# Side-chain changes in a minibinder for Cse2/CasB

The target was the type I-E CRISPR-associated protein Cse2/CasB from Mycobacteriaceae.

Target sequence: MTDTTTAGAERELTREQRFIRRLAAAHASRTIGALMNWHPGVIDARVIALTQDADETEYTPWGLTGKAFAVFHSGLRDVRYGYAGTGIGSWARRVDADPVAVERLIATLARAQTPLDLDRALTALARMNPRSPRFSPHWHTVLDELIGWADPTRRDQVRFTWARDYYTYTPPAATPGATGRGANDDC

Starting binder sequence: NLTPGEAMLLDIMGNWKRALREVEARLAAGGNSGEEEAKLEAARSMLQSNIATLQAIYDRVRRARQ

Predicted starting complex, target first:
């Protein structure tokens, strides 16, 4: 019995999944460099091409995700992927860096008022794993969070998610590698 | 004398406590349709739960410092 249903689901990639695949291809072909120096508010044809599937109001969140992806992978041969549901708060929790500096970055992200505030803190976070990162965020989840932040009606929920995830560890229940017990839940 | 993380937690909780007060005022005032009432009650429950989650984290973080 052929898994036609599974094959059909794989052919129906979302625009977000296509974006992450496009970033991975650009990294592999060394054409991702336009994102490294991009900032919110800049109109750059190369960044627009990489973010071509974004709605007009989502250009900045997609740019921020792409920049963070590019910075994170600077100097890496292989693209790294995280487990679904692993967003910015979980990423900050797992970064192998000075915990005081990381706490400041997640607080800056959660208290950000402008996309430029996000850009600065997110870029700093992405650089904290420069050589051999053991952990990668799920880049689709990062994108979804940044899109949510850009929507004023969803922003506080995103800030909550970042704060909660940073201070707690809860592995995704449906992820195949997440077989741990509730030993990490001390609340 | 708050750390950046503590300030973050208080800011998020503060915003949600204000939203909760608005939801509670709307429920107390009445005059809502059945669908509006249900949405307000769900919002109240979600806000209460999220505030409680951050309050517990904040208390733990403060306690760990002293």
């Amino acid at each position: 019995m052929t898994d036609t249903t599974t094959a059909g689901a794989e052919r129906e990639l979302t625009r977000e999944q296509r974006f992450i695949r496009r970033l991975a291809a650009a990294h592999a072909s060394r054409t991702i460099g336009a994102l490294m120096n991009w900032h919110p508010g800049v109109i750059d044809a190369r960044v627009i091409a990489l973010t071509q599937d974004a709605d007009e109001t989502e250009y900045t969140p997609w740019g921020l995700t792409g920049k963070a992806f590019a910075v994170f992978h600077s100097g890496l041969r292989d693209v790294r992927y995280g487990y679904a549901g692993t967003g910015i708060g979980s990423w900050a929790r797992r970064v192998d860096a000075d915990p005081v500096a990381v706490e400041r970055l997640i607080a800056t992200l959660a208290r950000a008022q402008t996309p430029l505030d996000l850009d600065r803190a997110l870029t700093a976070l992405a650089r904290m794993n420069p050589r051999s990162p053991r952990f990668s965020p799920h880049w689709h989840t990062v994108l979804d969070e940044l899109i949510g932040w850009a929507d004023p009606t969803r922003r506080d929920q995103v800030r909550f998610t970042w704060a909660r995830d940073y201070y707690t560890y809860t592995p995704p229940a449906a992820t195949p590698g997440a077989t741990g017990r509730g030993a990490n839940d001390d609340c | 004398n708050l750390t950046p993380g503590e300030a973050m937690l208080l800011d998020i909780m503060g915003n949600w406590k204000r939203a909760l007060r608005e939801v509670e005022a709307r429920l107390a005032a009445g005059g809502n349709s059945g669908e509006e009432e249900a949405k307000l009650e769900a919002a109240r429950s979600m806000l209460q739960s999220n505030i409680a989650t951050l309050q517990a984290i904040y208390d733990r973080v403060r306690r760990a410092r002293q």

All structures and outcomes described here were computed rather than measured, and real binding may differ.

## Step 1: Met46Arg

Met46Arg, in the binder's second helix, left the score essentially unchanged. Methionine had only grazed the target's Gln157, and arginine did the same, so the added charge apparently found no useful partner. The starting design remained the running best.

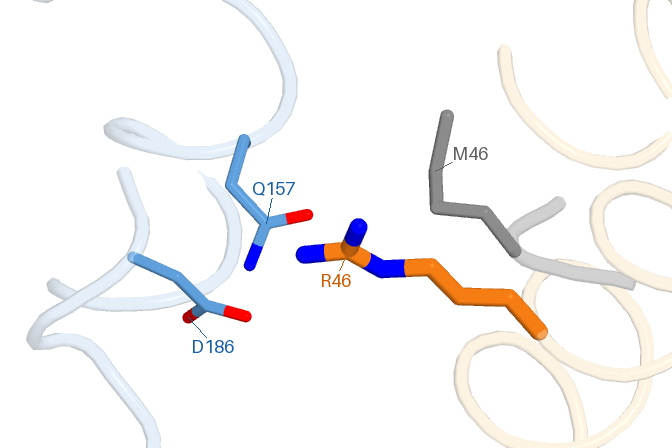
Met46Arg is shown with target residues Gln157 and Asp186, with the old side chain in gray, the new one in orange and the target's residues in blue. These views use one predicted model apiece and draw its polar contacts as dashes; the text follows the consensus of the predictions, so the two can differ.

## Step 2: Met8Lys

Met8Lys, in the binder's first helix, was far inferior by the score and was dropped. Methionine had lain against the target's Ala107, Ala110, Ala163 and Tyr167, a largely nonpolar patch. With lysine, the binder could no longer be placed with confidence. The two side chains are similarly long and flexible, so the likely problem was burying a charge where nothing could compensate for its lost water.

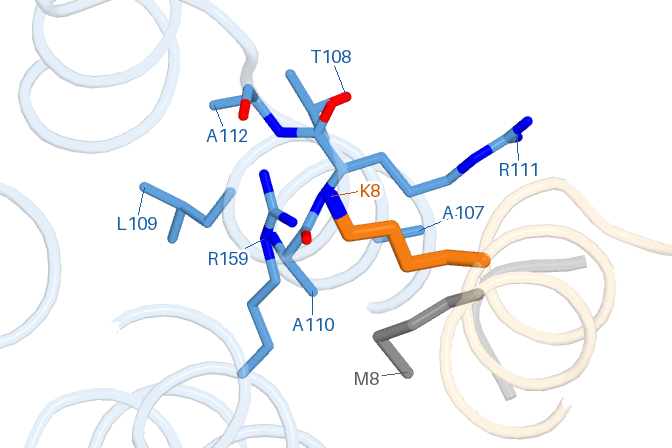
Met8Lys is shown on the earlier design's pose, with target residues Ala107, Ala110, Arg111 and their neighbors.

## Step 3: Glu6Ile and Thr53Val

Together, Glu6Ile in the first helix and Thr53Val in the second made an inferior design. Glu6 had brushed the target's Tyr167, whereas isoleucine made no lasting contact. Thr53 had rested on the target's Phe160 and Arg164, and valine kept only Phe160. A new salt bridge between binder Arg65 and target Glu103 did not rescue the pair. Both changes removed polar groups without adding packing, but their effects could not be separated, and neither was kept.

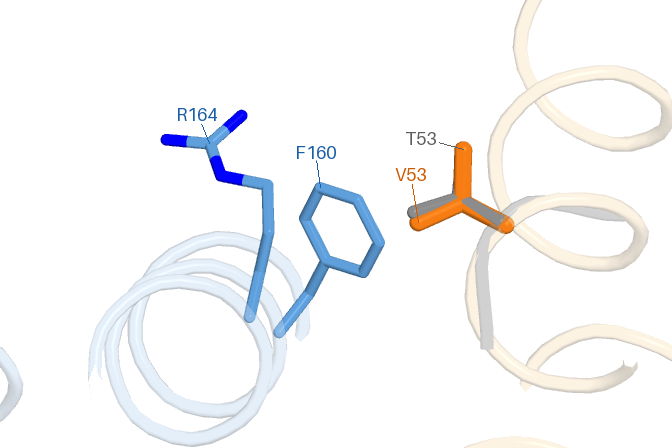
Thr53Val is shown with target residues Phe160 and Arg164.

## Step 4: Leu9Met

By the score, Leu9Met in the first helix was inferior to the running best. Both side chains packed against the target's Tyr167, so the contacts did not explain the difference. The branched, less flexible leucine may simply have fitted the ring better, and it was retained.

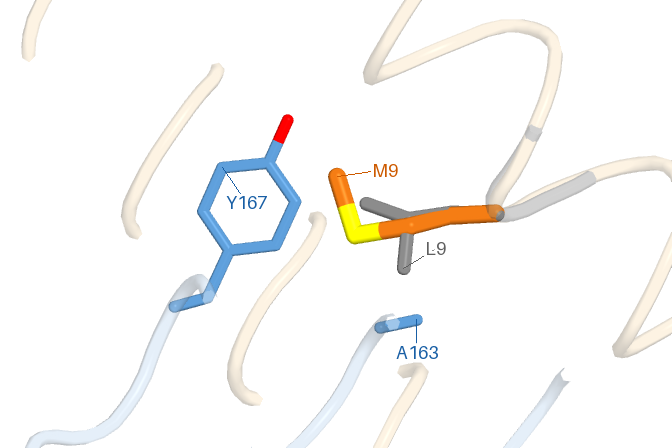
Leu9Met is shown with target residues Ala163 and Tyr167.

## Step 5: Leu9Arg

Leu9Arg produced a far inferior design and was discarded. Leucine's contact with the target's Tyr167 gave way to a complex with no reliable arrangement. Arginine can stack on aromatic rings, but this position seemed to need a compact nonpolar group, a reading consistent with the smaller setback from methionine.

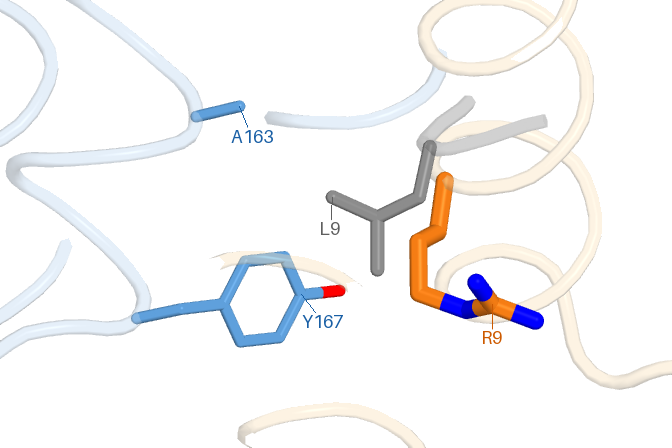
Leu9Arg is shown with target residues Ala163 and Tyr167.

## Step 6: Gly5Arg and Met8Gln

Gly5Arg and Met8Gln, both in the first helix, were jointly far inferior by the score. Gly5 had sat at the fringe of the target's Glu103, Ala107 and Tyr167, beside the patch covered by Met8. The variant's placement on the target was uncertain. Arginine may have crowded a space suited to glycine, or glutamine may have put a polar amide on a nonpolar surface. Either could have sufficed, and both were dropped.

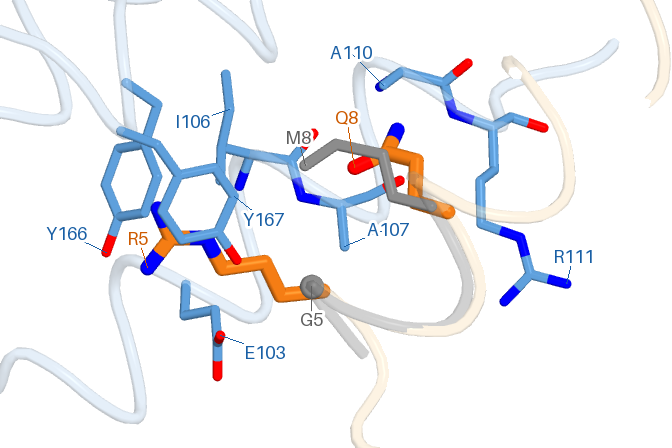
Met8Gln and Gly5Arg are shown on the earlier design's pose, with target residues including Glu103, Ala107, Ala110 and Tyr167.

## Step 7: Trp16Tyr and Leu54Phe

Combining Trp16Tyr in the first helix with Leu54Phe in the second gave an inferior result. Tryptophan had covered the target's Asp156, Gln157 and Phe160, while tyrosine kept Phe160 and hydrogen-bonded to the backbone of Asp156. Phenylalanine extended position 54's reach from Phe160 to Ala163 and Arg164. Elsewhere, binder Met8 gained target Ile106, and binder Thr53 lost Arg164. The new contacts thus brought no net benefit, for reasons that were unclear, and the pair was set aside.

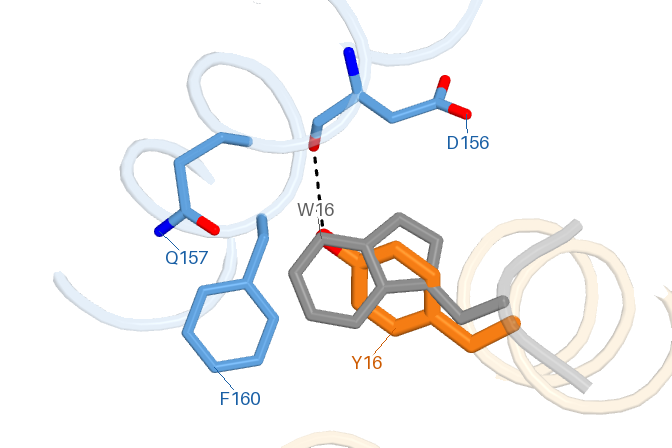
Trp16Tyr is shown with target residues Asp156, Gln157 and Phe160.

## Step 8: Pro4Leu

Near the beginning of the first helix, Pro4Leu proved inferior by the score. Proline had lightly touched the target's Glu103, Arg104 and Ala107. Leucine packed on Arg104, while binder Thr53 again lost Arg164. A purely nonpolar side chain was perhaps a poor match for this charged part of the target, and the starting design stayed the running best.

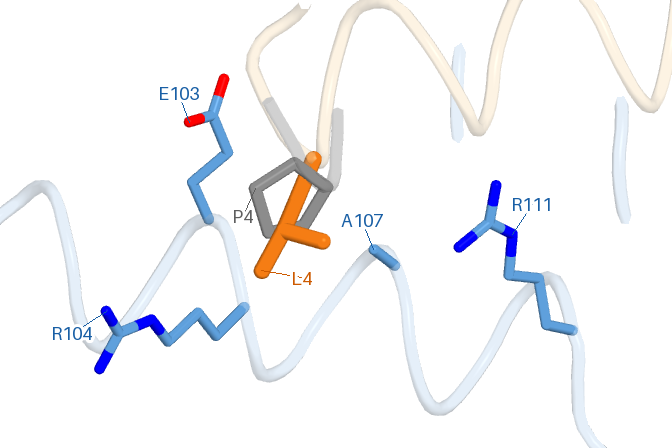
Pro4Leu is shown with target residues Glu103, Arg104, Ala107 and Arg111.

## Step 9: Val61Ile

Val61Ile, late in the second helix, scored about level with the running best. Either residue packed on the target's Tyr167. Both are branched and nonpolar, and isoleucine's extra carbon reached no new partner. Valine stayed.

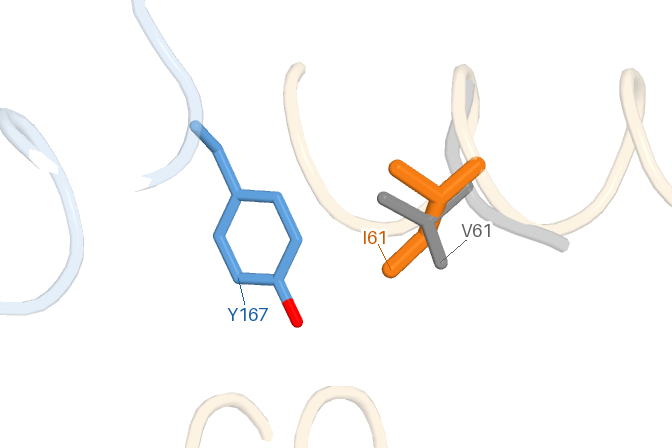
Val61Ile is shown with target residue Tyr167.

## Step 10: Pro4Asp and Asp11Phe

Pro4Asp with Asp11Phe, both in the first helix, was superior by the score and became the running best. Where proline had made only glancing contact, Asp4 packed against the target's Glu103 and Arg104 and formed a salt bridge with the latter. Position 11 gave up its salt bridge to the target's Arg111, and phenylalanine instead lay against Arg111 and Arg159. Arginine's flat charged group and hydrocarbon stem can both accommodate an aromatic ring.

Binder Met8 also reached target Ile106, and binder Asn15 packed on and hydrogen-bonded to target Asp156. Binder Thr53 lost Arg164 here too, so that loss was probably not decisive in earlier steps. The credit belonged to the pair, since neither change was tried alone.

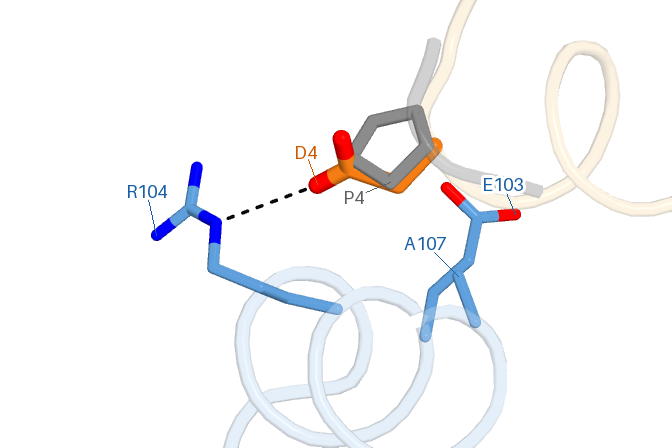
Pro4Asp is shown with target residues Glu103, Arg104 and Ala107.

## Step 11: Phe11Tyr

Phe11Tyr made no appreciable difference to the score. Tyrosine preserved the packing on the target's Arg111 and Arg159 and added a hydrogen bond to Gln113, in a target loop. That bond may have done little more than replace bonds to water, leaving the shared ring as the useful feature. Phenylalanine was carried forward.

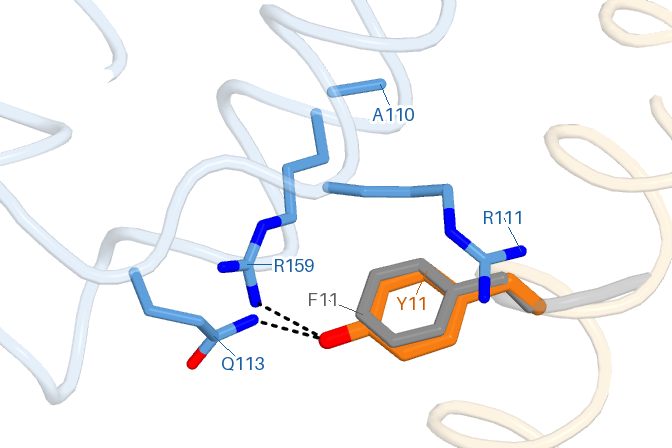
Phe11Tyr is shown with target residues Ala110, Arg111, Gln113 and Arg159.

## Step 12: Met8Leu

The Met8Leu variant was far inferior to the running best. Methionine had spanned the target's Ile106, Ala107, Ala110, Ala163 and Tyr167, but leucine reached only Ala107 and Ala110. Binder Asp4 also lost its packing on target Glu103, as did binder Asn15 on target Asp156. Being nonpolar was evidently not enough. With the lysine result, this suggested a site needing a side chain that was long, unbranched and uncharged, and methionine stayed.

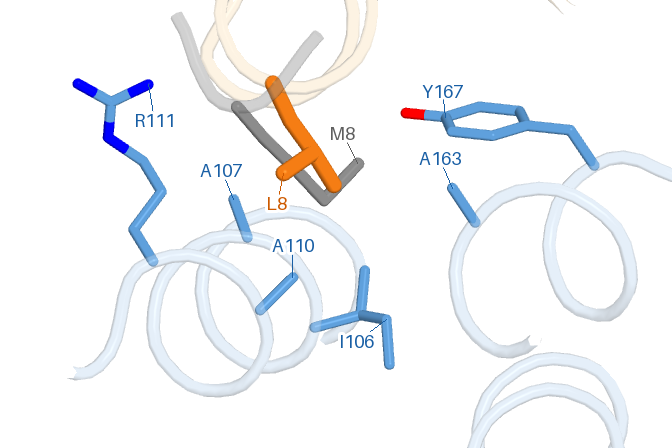
Met8Leu is shown with target residues Ile106, Ala107, Ala110, Arg111, Ala163 and Tyr167.

## Step 13: Asn50Gln

Asn50Gln, in the second helix, yielded a design superior by the score, which took over as the running best. Asparagine had by then been hydrogen-bonding to the target's Gln157 and packing on Phe160, and glutamine did both. Elsewhere, the backbone of binder Gly5 gained a hydrogen bond to target Glu103, while binder Trp16 lost its packing on Phe160. The longer amide may have let the binder settle differently, although its own contacts did not account for the gain.

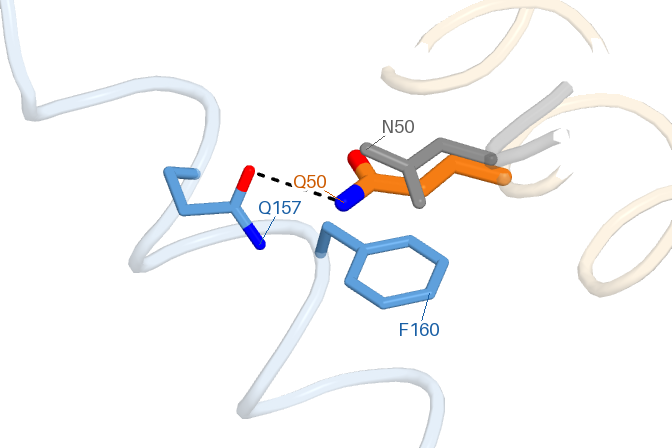
Asn50Gln is shown with target residues Gln157 and Phe160.

## Step 14: Trp16Leu

Trp16Leu was superior by the score and was adopted into the running best. Tryptophan had pressed on the target's Asp156 and Gln157, whereas leucine merely skimmed these and Phe160. Binder Met46 now packed on Gln157. A smaller residue that favors helices may have relieved crowding at this polar edge and let the second helix approach.

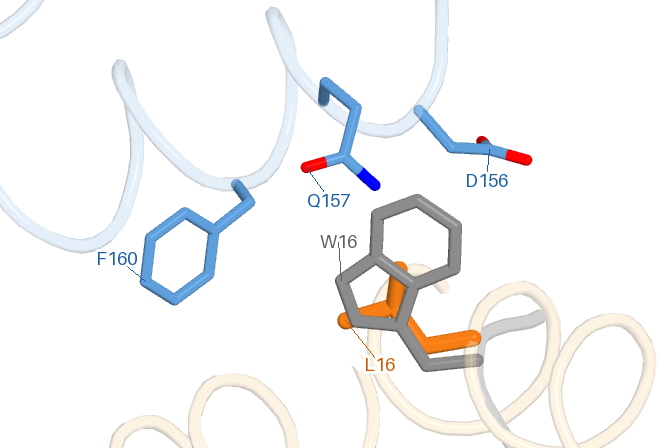
Trp16Leu is shown with target residues Asp156, Gln157 and Phe160.

## Step 15: Ala7Glu

With Ala7Glu in the first helix, the score hardly moved. Like alanine, glutamate only brushed the target's Arg111, and binder Ile57 lost its contact with target Thr168. Placing an opposite charge nearby did not create a salt bridge, and alanine was kept.

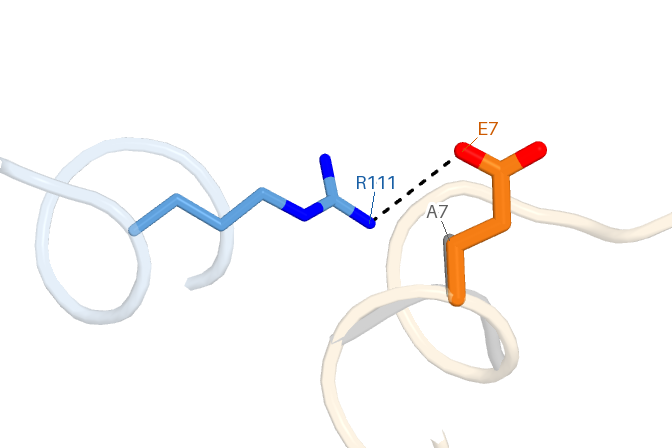
Ala7Glu is shown with target residue Arg111.

## Step 16: Gly5Thr and Leu16Trp

The pairing of Gly5Thr and Leu16Trp was far inferior by the score and was not kept. Gly5 had bonded through its backbone to the target's Glu103, and Leu16 had lain lightly by Asp156, Gln157 and Phe160. The variant had no dependable position on the target. It differed from the step 13 design only by Thr5, which pointed to threonine as the main cause. Its branched side chain probably obstructed the close approach that glycine allowed.

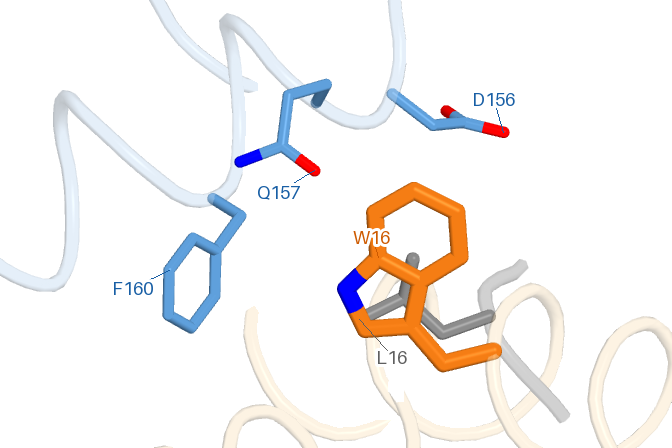
Leu16Trp is shown with target residues Asp156, Gln157 and Phe160.

## Step 17: Leu16Pro

Leu16Pro left the design far inferior to the running best, which therefore stood. Leucine's faint contacts with the target's Asp156, Gln157 and Phe160 disappeared. Binder Met46 lost Gln157, although binder Ile12 gained target Ala110. Proline lacks the backbone hydrogen needed within a helix, so distortion of the first helix was a likelier cause than the loss of such light contacts.

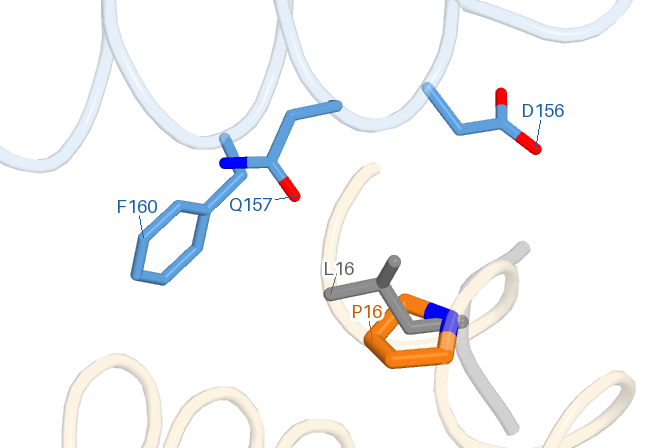
Leu16Pro is shown with target residues Asp156, Gln157 and Phe160.

## Step 18: Gly5His and Ile57Trp

Gly5His in the first helix and Ile57Trp in the second were together far inferior by the score, and neither was kept. Histidine replaced glycine's backbone bond to the target's Glu103 with packing on Glu103, Tyr166 and Tyr167 and a hydrogen bond to Tyr167. Tryptophan added the target's Ala163 and Arg164 to isoleucine's partners, Tyr167 and Thr168.

Meanwhile, binder Met8 lost Ala163, binder Arg60 lost its hydrogen bond to the Tyr167 backbone, and binder Val61 lost its packing on Tyr167. The added bulk seemed to displace established contacts, though neither change could be blamed alone.

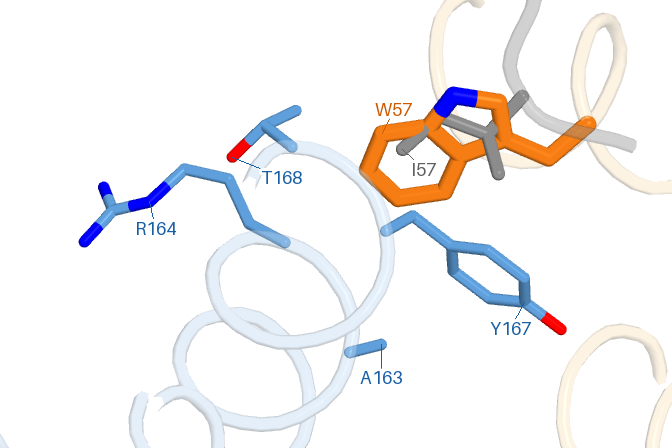
Ile57Trp is shown with target residues Ala163, Arg164, Tyr167 and Thr168.

## The resulting design

The best design overall came from step 14 and carried Pro4Asp, Asp11Phe, Trp16Leu and Asn50Gln. It was far superior to the start by the score, and its interface was predicted with confidence.

Final binder sequence: NLTDGEAMLLFIMGNLKRALREVEARLAAGGNSGEEEAKLEAARSMLQSQIATLQAIYDRVRRARQ

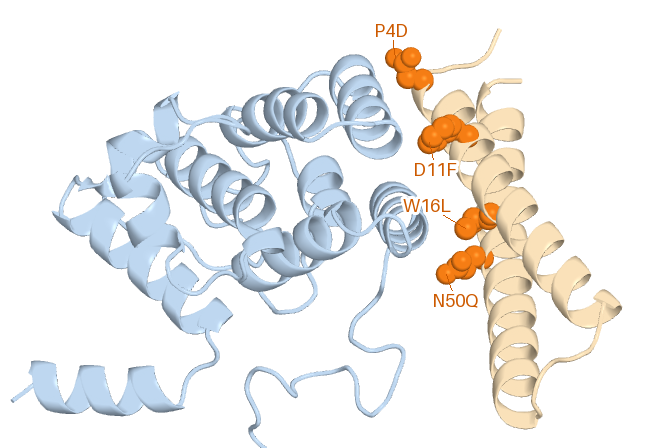
The whole final complex is shown with the target in pale blue, the binder in pale orange and the side chains that differ from the start as orange spheres.

## What this target wants from a binder

The predictions favored a closely fitted nonpolar center on a mostly helical target surface. Binder Met8 spanned the patch from target Ile106 to Tyr167, and no replacement served. Binder Leu9, Ile57 and Val61 packed around Tyr167, with Arg60 bonding to its backbone, while binder Ile12, Gln50, Thr53 and Leu54 gathered on target Phe160. Leucine was preferred at position 9, and valine or isoleucine suited position 61.

Around that center, the predictions favored aspartate at binder position 4, facing target Arg104, together with an aromatic ring at 11 against Arg111 and Arg159. They also favored glutamine at 50, bonding to target Gln157, and leucine rather than tryptophan at 16. Binder Asn15 and Met46 completed this edge at target Asp156 and Gln157.

The changes to avoid, by these predictions, were positive charge at binder position 8 or 9, leucine at 8 and proline at 16. Glycine looked safest at 5, since every variant that enlarged it fared far worse, though always alongside another change. Added contacts were no guarantee of a better design, especially when bulky residues gained them at the expense of existing ones.